The starting design was a 63-residue, two-helix minibinder that lay across a strand and a neighbouring helix of its target, an Lrp/AsnC family transcriptional regulator from Alphaproteobacteria.

Target sequence: MEELDSFDRKILALLEVDARQTGHQLSEAIGLSSAACLRRLQRLRKIGAIEREVAVINPIYKRKGVQLFVLVRFDPQNLKQIGTLMKRFGKHPDVERVWSVTGEEDVVLFMKCESMEAFSDFADTYLFQSPVDGFVSLVVLKELAKEETGSL

Starting binder sequence: SNDEKKLRYYSRQIEQLLRQLEELMKRLEDDGDEDIEEEIERALRALEFFIEMFLRVVRKISQ

Here is the predicted structure of the unmutated complex.
């Protein structure tokens, strides 16, 4: 296991808030030269201390499709197969997340479809037939995203 | 039957969307927020879809 010093940990903390940091920005925040900060950043990536980096895209530039939560109930005699049924749902490209949940429903799906027509095709294939006993779909009208932290 | 299940499902969705639209229209009158207009548009698209699906089942049964 690679050892991290206090400067490495400060760099990681800054990147956790906003990965777009120049060497100058890091230098001003932690007190090392810009070059030293960038060398440390390169090493942190190389050793895997930074597992992956992703972009948070402004929603105004994202493709506008339909998002749905689908609450699924299975016929009780199919509950032994719930893991297999969840995997089947998860293989569909429009299904982003699958959860097993407590309560009256058995599984929740989060779906991103190109259109309601695409959702209709999914519903015909997966929801209006066995082993699904019933379902509720909730069309997302608005999403309030968690605020980005630390970016100026 | 599956057709009956579909009609009941689509009808419930239509009813719920009409109530949501009523509330959104009240908010639009009070605020005029750009987000409200987009929410209305999404609700209207969903409503149009469920109405069309309802009609497709009715046409199928009528054959």

On binder helix 1, Lys6 formed a salt bridge with target Asp124, Tyr9 rested against target Phe128 and Phe135, and both Tyr9 and Gln13 hydrogen-bonded to target Ser137. Binder helix 2 ran from Asp35, paired with target Lys142, past target Leu141 and Val139, to Phe49 and Phe50, which covered target Met116. All structures and binding effects here were computed, so they are plausible estimates rather than measurements.

Candidate 1 combined p.Lys6Trp and p.Asp35Glu, altering the binder's salt bridges to target Asp124 and Lys142. It was predicted to bind worse, and the starting design remained the baseline. No reliable binding mode emerged, so the new contacts could not be read. Tryptophan cannot pair with a carboxylate as lysine does, but either substitution could have been responsible.

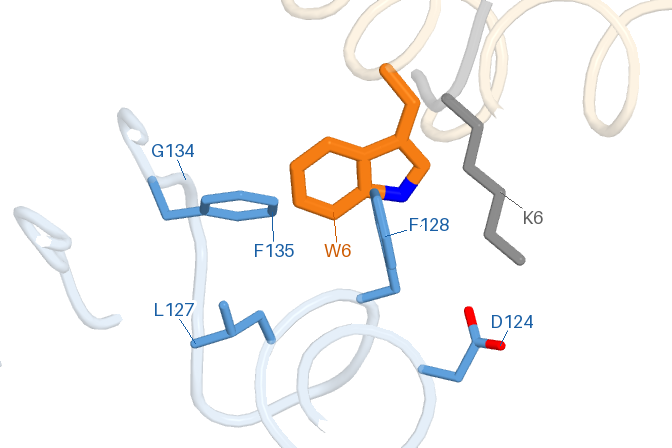
The p.Lys6Trp site with target Asp124, Phe128 and Phe135, showing the old side chain in gray, the new one in orange and target residues in blue. Each close-up shows one of several predicted models, with close polar atoms joined by dashes; the description keeps to bonds found in a majority of the models.

Candidate 2 carried p.Leu7Ala, at a helix 1 position with no consistent target contact. Predicted affinity was essentially unchanged, and the baseline stood. Alanine also stayed clear of the target, suggesting that bulk here mattered little to the interface.

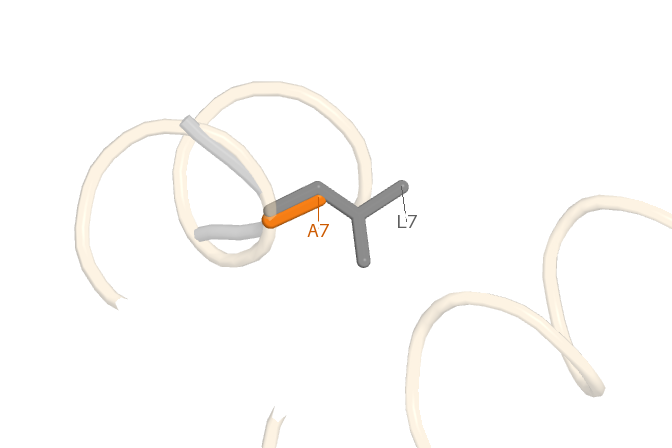
The p.Leu7Ala site, with no target residue near enough to draw.

Candidate 3 paired p.Arg42Met with p.Ser62Leu on helix 2. Arg42 had leaned on target Leu141, while Ser62 lay off the interface. The predicted effect was neutral, and neither was kept. Met42 reached target Val66, Val139 and Leu141, and binder Arg27 no longer sat near the like-charged target Lys142. These seemingly favorable changes brought no clear gain.

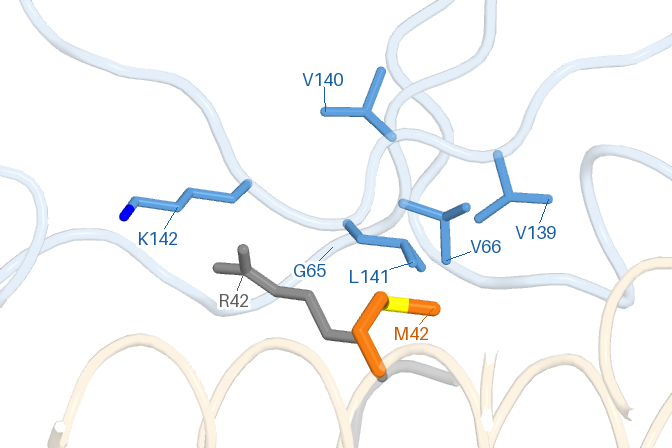
The p.Arg42Met site with target Val66, Val139 and Leu141.

Candidate 4 introduced p.Lys6Met and p.Tyr9Phe. Lys6 had paired with target Asp124, Tyr9 had hydrogen-bonded to target Ser137, and both had touched target Phe128. It was expected to be a weaker binder and was dropped. The model could not place it with confidence. Removing the charge and the hydroxyl together may have left helix 1 without enough polar anchoring.

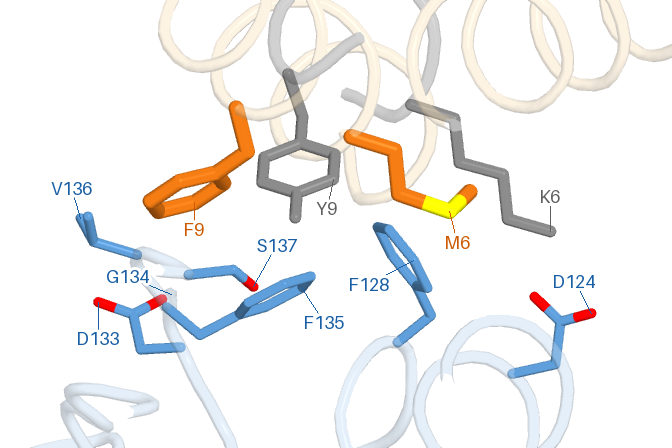
The p.Tyr9Phe and p.Lys6Met sites with target Asp124, Phe128, Phe135 and Ser137.

Candidate 5 made one substitution, p.Ala46Val, where helix 2 met target Val139. Predicted affinity rose, and this became the baseline. Valine kept the same partner, and its extra methyl groups probably filled the space against that nonpolar strand residue more snugly.

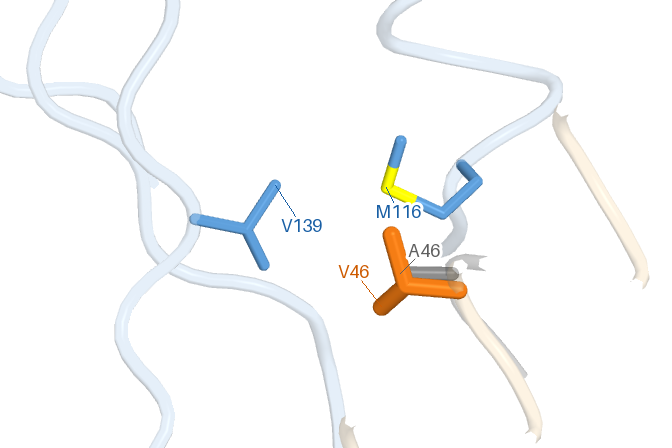
The p.Ala46Val site with target Met116 and Val139.

Candidate 6 joined p.Asp35Glu to p.Glu39Trp. Both original residues had lain against target Lys142, with Asp35 forming a salt bridge. The predicted effect was negative, so the baseline was retained. Glu35 kept the salt bridge but lost the packing, and Trp39 touched target Leu141 and Lys142. Binder Arg42 gained hydrogen bonds to the backbone of target Gly65 and Val140, and Phe50 reached target Val139. The larger side chains may have fitted poorly, though the contacts gave no clear explanation.

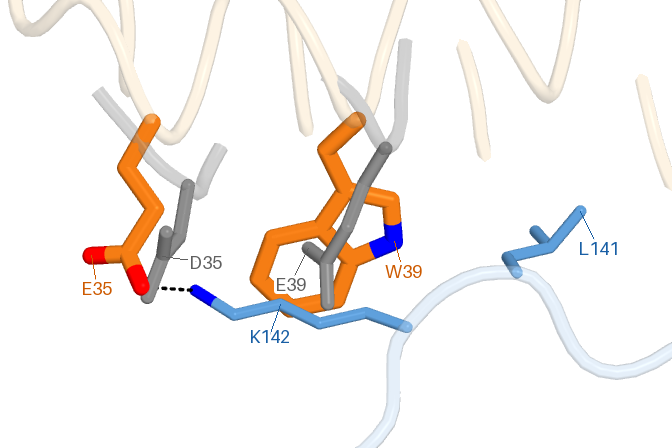
The p.Glu39Trp and p.Asp35Glu sites with target Leu141 and Lys142.

Candidate 7 tested p.Lys5Arg, at a helix 1 residue that only grazed target Phe128. It was predicted to bind about as well as the baseline and was not adopted. Arginine lay against that phenylalanine and hydrogen-bonded to its backbone, but such a peripheral bond may offer little over one to water.

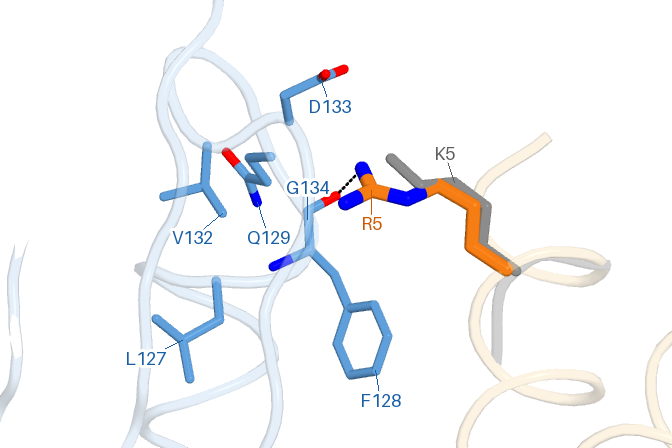
The p.Lys5Arg site with target Leu127, Phe128 and Gln129.

Candidate 8 brought together p.Asn2Val, p.Gln16Met, p.Glu34Gln and p.Leu44Glu. Asn2 had brushed target Phe128, and the others had made no lasting contact. It was expected to be a much stronger binder, and all four substitutions entered the baseline. Val2 still only brushed the target, and Gln34 and Glu44 stayed off it. Met16 settled against target Val136, as did binder Arg12, while Gln13 packed against target Ser137. A salt bridge between binder Arg56 and target Glu117 disappeared. Better burial of the target strand was a plausible cause, although no substitution was tested alone.

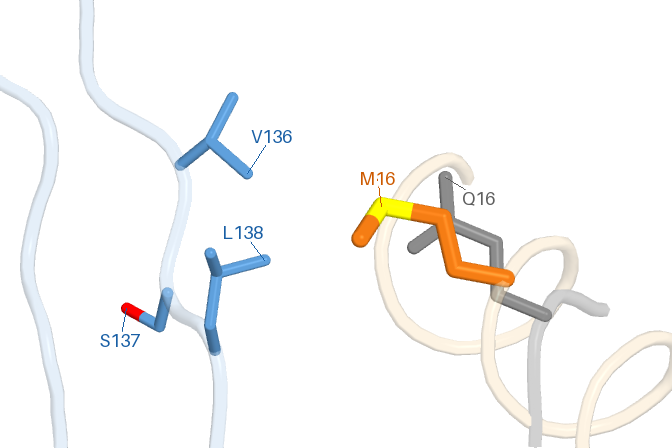
The p.Gln16Met site with target Val136, Ser137 and Leu138.

Candidate 9 reversed a charge with p.Glu39Arg, where the glutamate had rested on target Leu141 and Lys142. Predicted affinity held roughly steady, and the baseline stayed. Arginine touched the same residues, suggesting that the side chain's hydrocarbon stretch mattered more than the charge at its tip.

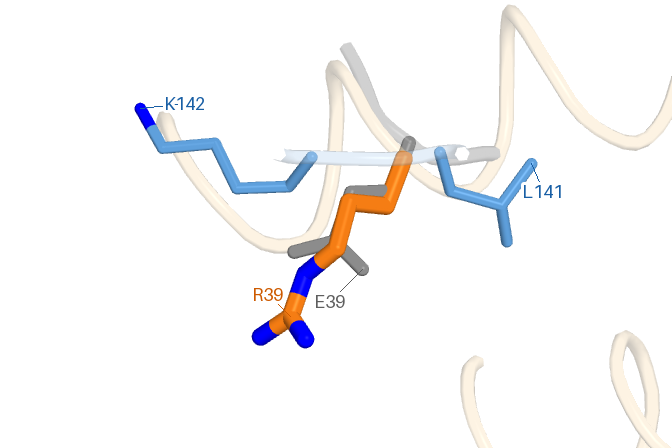
The p.Glu39Arg site with target Leu141 and Lys142.

Candidate 10 carried p.Glu39Val and p.Arg42Val. Both original residues had contacted target Leu141, with Glu39 also touching target Lys142 and Arg42 hydrogen-bonding to the backbone of target Gly65. The pair was predicted to destabilize the complex and was set aside. The valines preserved the local packing, but the hydrogen bond vanished, as did the packing of binder Arg12, Gln13 and Met16 on the target strand. Valine is short and a modest helix former, so two close together may have shifted how the binder sat.

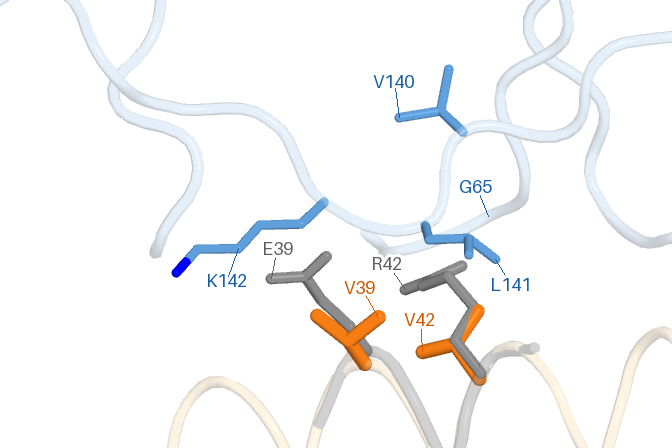
The p.Arg42Val and p.Glu39Val sites with target Gly65, Leu141 and Lys142.

Candidate 11 combined p.Gln20Lys on helix 1 with p.Glu39Met on helix 2. Both original residues had touched target Leu141, and Glu39 also met target Lys142. The combination was predicted to stabilize the complex and became the baseline. The contact partners did not change. Long, flexible methylene chains may have covered the leucine better, but the two contributions could not be separated.

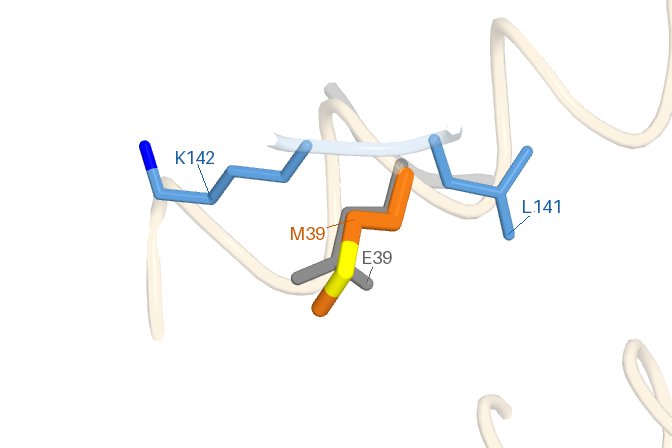
The p.Glu39Met site with target Leu141 and Lys142.

Candidate 12 applied p.Lys6Trp alone, replacing the residue that paired with target Asp124 and lay on target Phe128. Predicted affinity fell sharply, and the substitution was rejected. Tryptophan touched target Ala123, Asp124 and Phe128, and binder Lys5 moved onto that phenylalanine. However, the salt bridge was gone, and binder Phe49 lost contact with target Ser120. Aromatic bulk apparently could not replace a positive charge beside the aspartate.

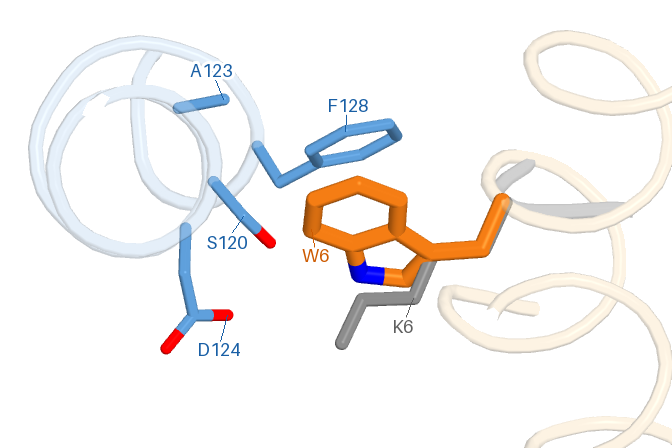
The p.Lys6Trp site with target Ser120, Ala123, Asp124 and Phe128.

Candidate 13 used p.Lys6Arg, at the same salt bridge to target Asp124, and p.Arg12Leu, where the arginine had leaned on target Val136. No appreciable change in binding was predicted, and the baseline remained. Arg6 reproduced the lysine's contacts, while Leu12 only skimmed the valine. Either basic residue therefore seemed adequate at position 6.

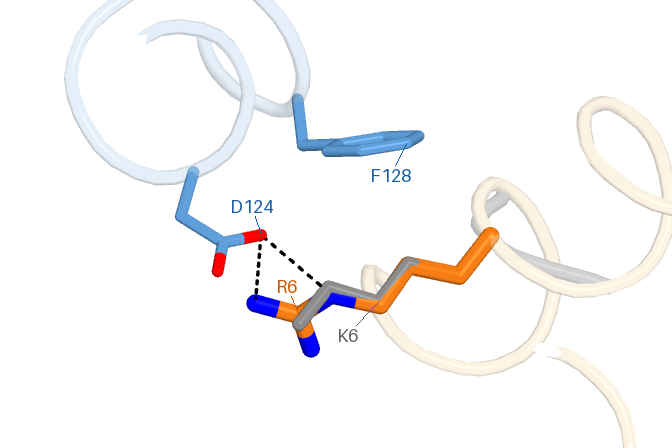
The p.Lys6Arg site with target Asp124 and Phe128.

Candidate 14 comprised p.Val2Leu, p.Lys6Pro, p.Tyr10Phe and p.Asp35Ser. Val2 and Tyr10 had made only glancing contacts, including with target Phe128, while Lys6 and Asp35 had paired with target Asp124 and Lys142. This candidate was predicted to bind worse and was not carried forward. Leu2 drifted off the target, Pro6 and Phe10 rested on target Phe128, and Ser35 hydrogen-bonded to target Lys142. Losing both salt bridges probably contributed, and proline may also have disturbed helix 1.

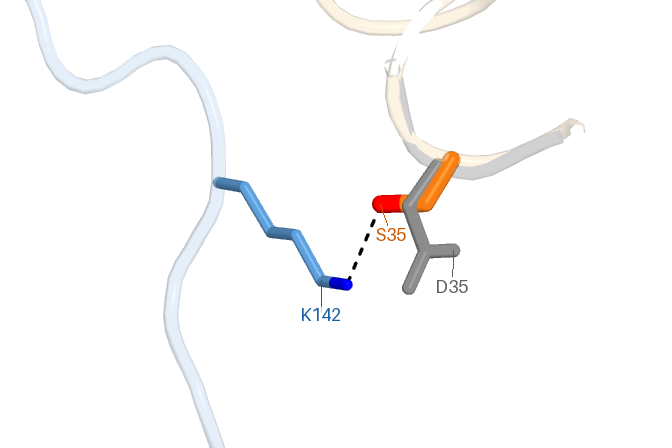
The p.Asp35Ser site with target Lys142.

Candidate 15 carried p.Lys5Met, p.Arg42Val, p.Ala43Met and p.Met53Ser. Lys5 had lightly touched target Phe128 and Val132, Arg42 and Ala43 had met target Leu141, and Met53 had grazed target Ser120. The predicted effect was negative, leaving the baseline in place. Met5 spread over target Phe128, Val132 and Phe135, Val42 and Met43 stayed on the leucine, Ser53 lost contact, and binder Val46 reached target Met116. The contacts did not account for the decline, although candidate 10 had also contained Val42.

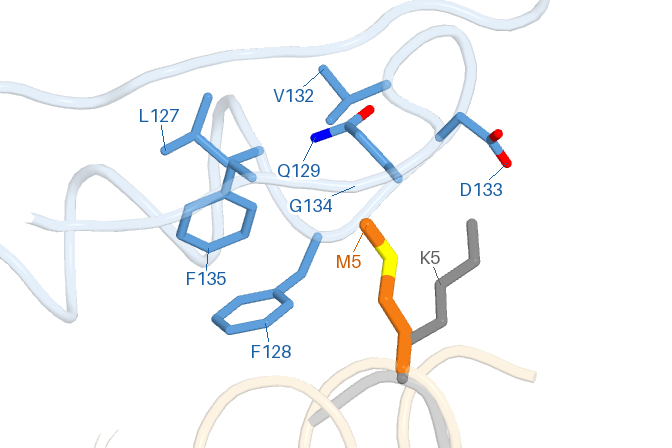
The p.Lys5Met site with target Phe128, Val132 and Phe135.

Candidate 16 combined p.Lys6Glu, p.Tyr9Phe, p.Asp35Val and p.Phe49Arg. The original residues had supplied the salt bridges to target Asp124 and Lys142, a hydrogen bond to target Ser137, and packing on target Met116, Glu117 and Ser120. It was expected to be a far weaker binder and was discarded. Glu6 put a negative charge beside the aspartate, Phe9 lost the hydrogen bond, and Val35 lost its salt bridge. Packing by binder Arg12, Gln13 and Met16 also disappeared. New polar contacts, including Arg49 with target Glu117 and binder Glu38 with target Lys142, apparently could not compensate.

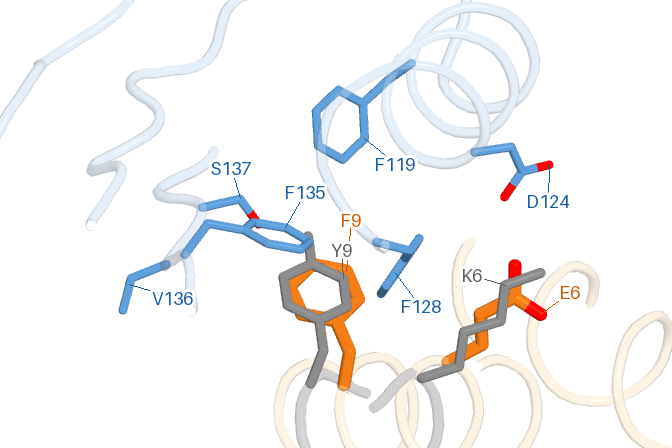
The p.Tyr9Phe and p.Lys6Glu sites with target Asp124, Phe128, Phe135 and Ser137.

Candidate 11 was the best design overall, with a confidently modelled interface and a predicted affinity far above the starting design's. It carried p.Asn2Val, p.Gln16Met, p.Gln20Lys, p.Glu34Gln, p.Glu39Met, p.Leu44Glu and p.Ala46Val.

Final binder sequence: SVDEKKLRYYSRQIEMLLRKLEELMKRLEDDGDQDIEEMIERAERVLEFFIEMFLRVVRKISQ

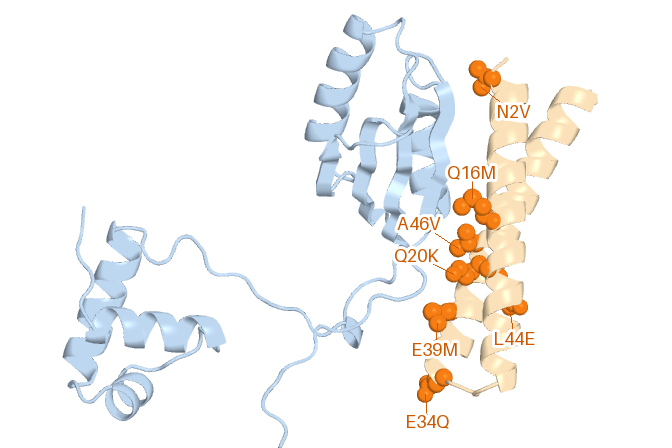
The final complex, with the target in pale blue, the binder in pale orange and side chains that differ from the start as orange spheres.

The predictions favored a binder that covered the target's strand and adjoining loop with nonpolar atoms while keeping its polar anchors. Valine at binder position 46, against target Val139, was the only gain traced to one substitution. Met16 against target Val136, and Lys20 and Met39 against target Leu141, arrived in favorable combinations. Binder position 6 called for lysine or arginine beside target Asp124.

The best design also kept Tyr9 and Gln13 hydrogen-bonded to target Ser137, Asp35 paired with target Lys142, Arg42 and Ala43 on target Leu141, and Phe49 and Phe50 over target Met116, though their individual worth was not isolated. The predictions argued most clearly against giving up the positive charge at position 6. More tentatively, they disfavored replacing Tyr9 or Asp35, or placing valine at position 42 or tryptophan at 39. Extra contacts alone did not reliably raise predicted affinity.